Designing a minibinder against an ACT domain-containing protein

The target is an ACT domain-containing protein from Acuticoccus sediminis.

Target sequence: MNIIRFLSQDPTDDVMKVLGCLRRMNFALHDLTVTPGGGGRFRVRLEYEPDGILSADTFVARVATFHGIESVAASVVGSEEATLVAAPACGMAATARGAARGG

Starting binder sequence: SARRRIIRLEVGRWDAIDDDLLRAFLDLMMRYDATVSIPARGDDELEPLSRMRVYRSEDGDEIIVRIRDPADDDELETLIAAAERLLA

All structures and effects on binding described here are computed rather than measured, so they may be mistaken.

Binder P39, on the second strand, only grazes target H30 and D31. What does the replacement P39R do?

Result: The modelled interaction gets stronger. The arginine forms a salt bridge with target D31, and the gain probably comes from giving that acidic side chain a positive partner. This variant becomes the incumbent, the best design so far, on which the next replacement is made and against which it is judged.

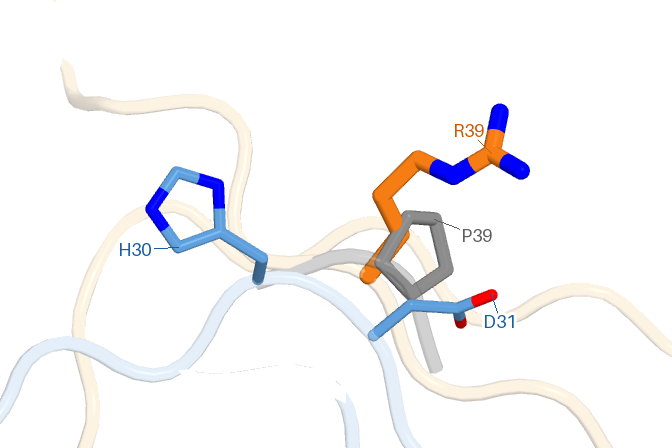
P39R near target H30 and D31, with the old side chain in gray, the new one in orange and target residues in blue. Dashes in these pictures mark polar contacts in a single prediction; a bond that most other predictions lack is treated as absent in the text.

In the binder's first helix, M29 rests against target V34, P36 and F42. How does M29Q, similar in length but polar, compare?

Result: The modelled interaction weakens, and M29 stays. Glutamine holds on to target V34 but loses P36 and F42. Its amide seems a poor match for a nonpolar patch that flexible, oily methionine can cover.

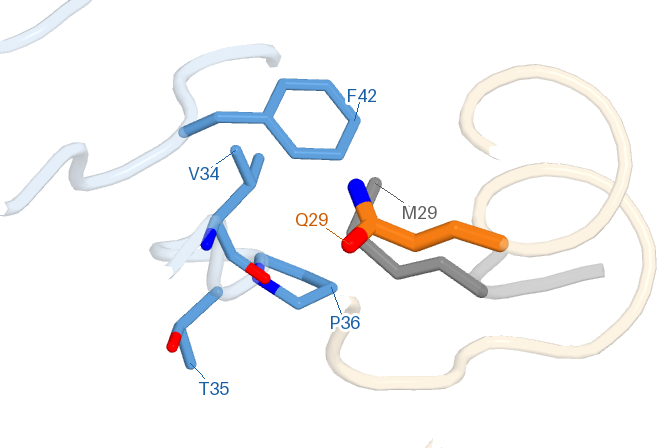
M29Q beside target V34, T35, P36 and F42.

On the same helix, binder L26 touches target P11, T12 and V34. What follows when L26A trims it to a methyl group?

Result: This variant has a far weaker modelled interaction and is set aside. Alanine reaches only target T12, which suggests that leucine's bulk fills an important space between the two proteins.

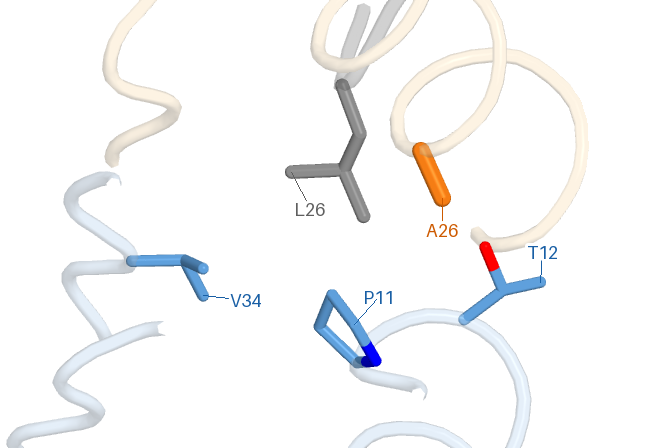
L26A with target P11, T12 and V34.

Back on the second strand, binder S37 makes a hydrogen bond to target D31. Does the longer side chain of S37Q make a difference?

Result: The modelled interaction strengthens, so S37Q joins P39R in the incumbent. Glutamine still hydrogen bonds to target D31 and also lies against it. The extra reach plausibly adds contact without giving up the polar pairing.

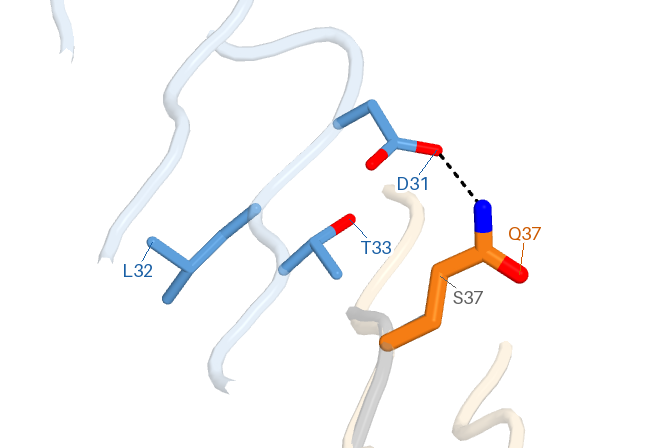
S37Q alongside target D31, L32 and T33.

Binder R39 has its salt bridge with target D31. What if R39F puts an aromatic ring there?

Result: The modelled interaction gets weaker, and the incumbent keeps its arginine. Phenylalanine touches target D31 but has no charge to offer it, so contact alone apparently cannot stand in for the salt bridge.

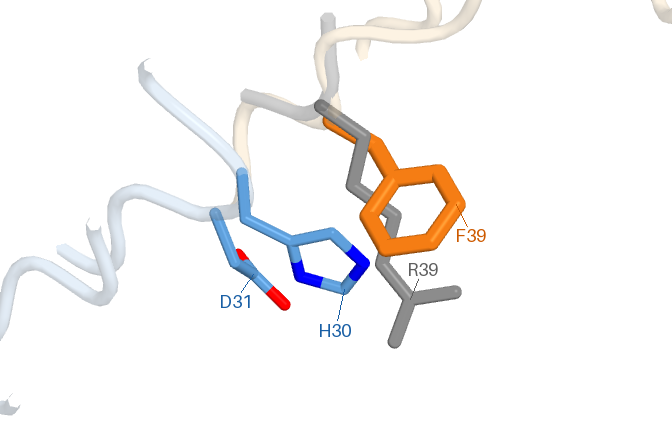
R39F next to target H30 and D31.

Binder T35, also on the second strand, hydrogen bonds to the target's own T35. What comes of T35V, which exchanges a hydroxyl for a methyl?

Result: A stronger modelled interaction carries T35V into the incumbent. Valine sits against target T35 without the hydrogen bond. Elsewhere, binder D19 gains a salt bridge with target R23, binder R23 meets target M16, and binder L26 takes over from binder L22 at target V15, while binder R4 leaves target T35 and P36. Valine suits strands and may fit this spot better, though the gain could also come from those wider shifts.

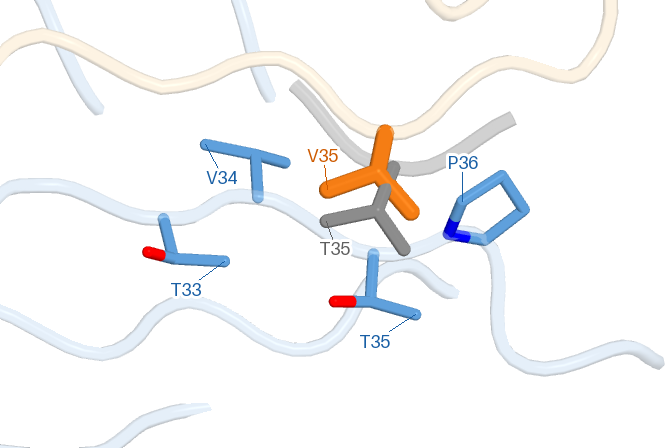
T35V across from target T33, V34, T35 and P36.

Binder M30, in the first helix, leans on target P11 and F42. How does this position respond to M30Q?

Result: The modelled interaction is about the same, and M30 is retained. Glutamine keeps both contacts and adds a hydrogen bond to target T12. That bond may do no more than repay the cost of drawing an amide out of water.

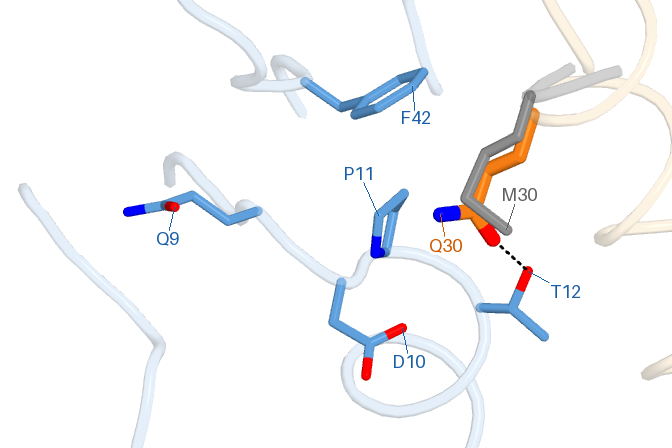
M30Q among target Q9, D10, P11, T12 and F42.

In the loop after that helix, binder D33 lies against target P36. Does it matter if D33Q removes the charge?

Result: Little changes in the modelled interaction, so the incumbent stands. Glutamine only brushes target P36 and F42, suggesting that neither the aspartate's charge nor its contact contributes much.

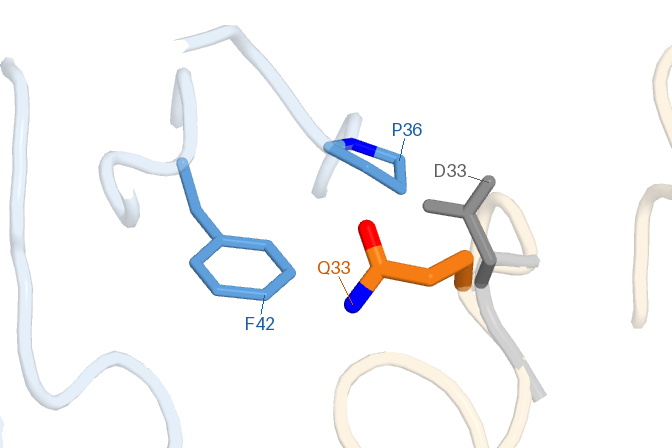
D33Q near target P36 and F42.

Binder R23, in the first helix, touches target T12 and M16 and forms a salt bridge with target D13. What is the effect of R23Q?

Result: The modelled interaction becomes weaker, and the variant is dropped. Of those partners, glutamine keeps only T12. The salt bridge from binder D19 to target R23 and the hydrogen bond from binder D27 to target T12 also disappear, and new contacts from binder R4 and I17 do not make up the difference. Arginine's charge and length probably both count here.

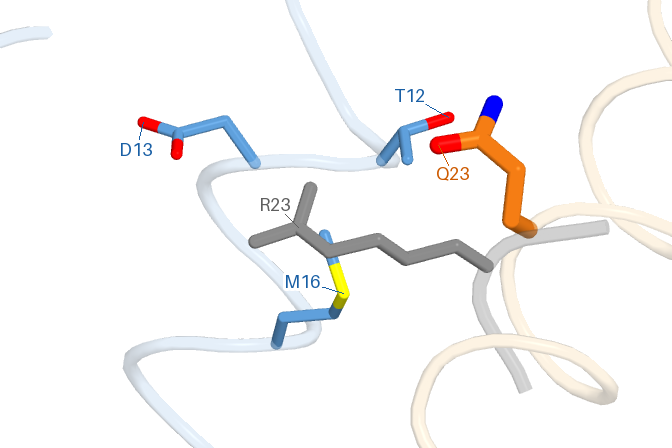
R23Q facing target T12, D13 and M16.

On the second strand, binder V36 pairs with target V34 through a backbone hydrogen bond and also nestles against it. What happens with the larger side chain of V36L?

Result: The modelled interaction holds roughly steady, and valine stays. Leucine preserves the backbone bond but loses the side-chain contact. Elsewhere, two salt bridges go, while binder R4 and W14 gain hydrogen bonds to the target backbone. These changes may cancel, or the backbone pairing may be what chiefly matters here.

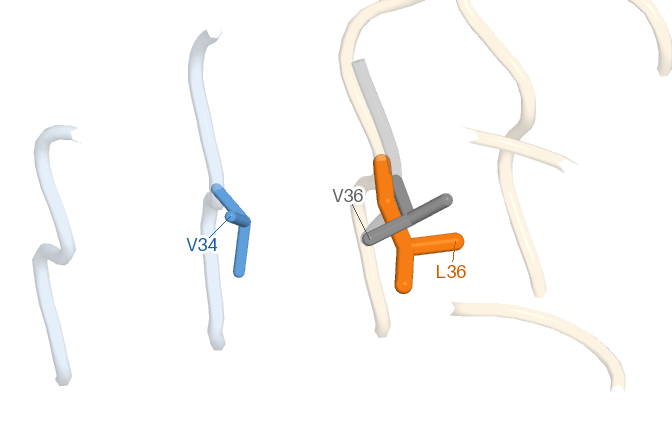
V36L beside target V34.

From a loop, binder W14 reaches target L19, R23 and L29. How does W14P, with its small, rigid ring, fare?

Result: The replacement weakens the modelled interaction and is not kept. Proline finds no lasting contact with the target. Losing tryptophan's broad surface is the likely cause, although proline may also reshape the loop, and several contacts shift along the binder's first helix.

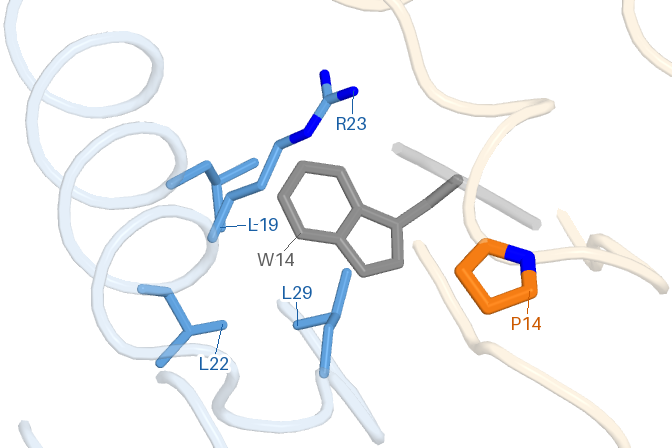
W14P with target L19, L22, R23 and L29.

In the incumbent, binder L26 now sits against target T12, V15 and M16. What does a small polar side chain, introduced by L26S, do there?

Result: The modelled interaction gets far weaker, and leucine remains. Serine hydrogen bonds to target T12 but gives up V15 and M16, and binder D19 and R23 lose their salt bridges. Together with the alanine variant, this points to a need for nonpolar bulk that a hydrogen bond does not meet.

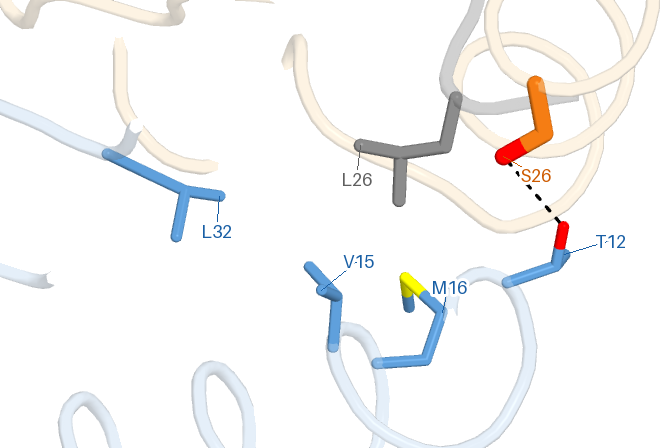
L26S among target T12, V15, M16 and L32.

With V35 in the incumbent, binder R39 both lies against target D31 and forms a salt bridge with it. How does R39F behave in this setting?

Result: This time the modelled interaction is far weaker, and R39 stays. The ring again touches target D31 with no charge pairing. The salt bridge from binder D19 to target R23 is lost as well, amid other shifts along the helix, which may help explain the larger drop.

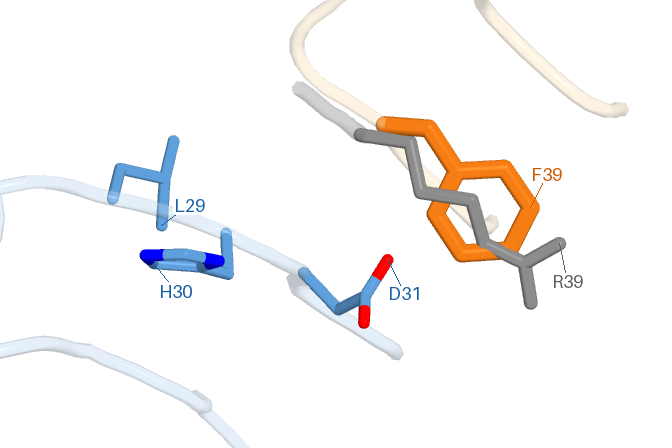
R39F alongside target L29, H30 and D31.

Binder I38, on the second strand, meets target L32 through both a backbone hydrogen bond and its side chain. What does shortening it with I38A do?

Result: The modelled interaction weakens, leaving the incumbent as it is. Alanine retains the backbone bond but no longer rests against target L32, and some helix contacts slip too. The branched nonpolar side chain appears to add something beyond strand pairing.

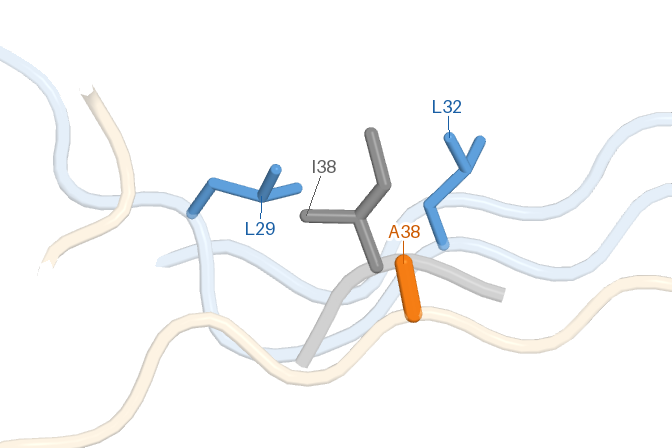
I38A near target L29 and L32.

Consider binder R39 again, with its close contact and salt bridge to target D31. What about R39N, which is polar but shorter and neutral?

Result: The modelled interaction comes out weaker, so arginine is kept. Asparagine scarcely reaches target H30 and D31, and binder Q37 loses a hydrogen bond to target T33. Proline, phenylalanine and asparagine all trail arginine, consistent with a preference for a long, positive side chain.

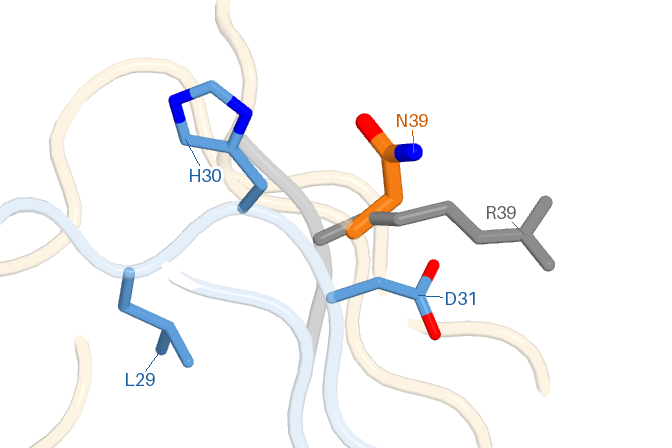
R39N next to target L29, H30 and D31.

Binder Q37 now lies against target T33 and hydrogen bonds to it. What happens when Q37S restores the starting residue?

Result: Going back to serine makes the modelled interaction weaker, and Q37 stays. Serine bonds to the backbone of target L32 instead, and binder R39 loses its close packing with target D31. Both comparisons at this position favor glutamine, probably for its reach, even though its partner differs between them.

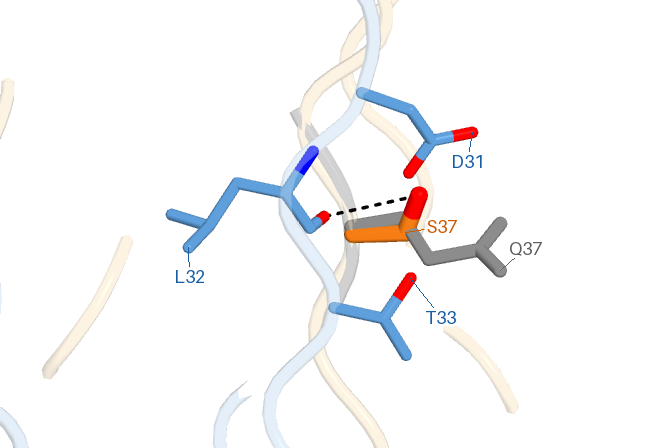
Q37S across from target D31, L32 and T33.

The best design overall carries T35V, S37Q and P39R. Its modelled interaction is far stronger than that of the starting binder, and its interface is predicted with confidence.

Final binder sequence: SARRRIIRLEVGRWDAIDDDLLRAFLDLMMRYDAVVQIRARGDDELEPLSRMRVYRSEDGDEIIVRIRDPADDDELETLIAAAERLLA

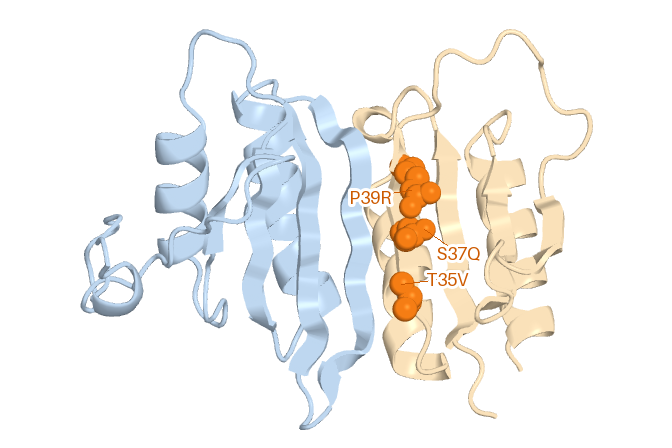
The whole final complex, with the target in pale blue, the binder in pale orange and the side chains that differ from the start as orange spheres.

What, then, does this target want from a binder? The predictions favor a strand that pairs with the target's own, through backbone hydrogen bonds from binder V36, I38 and A40 to target V34, L32 and H30, respectively. Along that binder strand they prefer nonpolar valine at 35, long and polar glutamine at 37, a sizeable hydrophobic side chain at 38, and arginine at 39 to meet target D31.

Beside the strand, the predictions favor nonpolar bulk at binder L26 above all, against target T12, V15 and M16, and at binder M29, against target P11, V34 and F42. They also favor a broad ring at binder W14 and a long positive side chain at binder R23, opposite target D13. Binder positions 30, 33 and 36 each tolerate the one replacement tried. What the predictions advise against is shrinking the hydrophobic side chains at 14, 26 and 38, making 26 or 29 polar, shortening 37, or removing the positive charge at 23 or 39.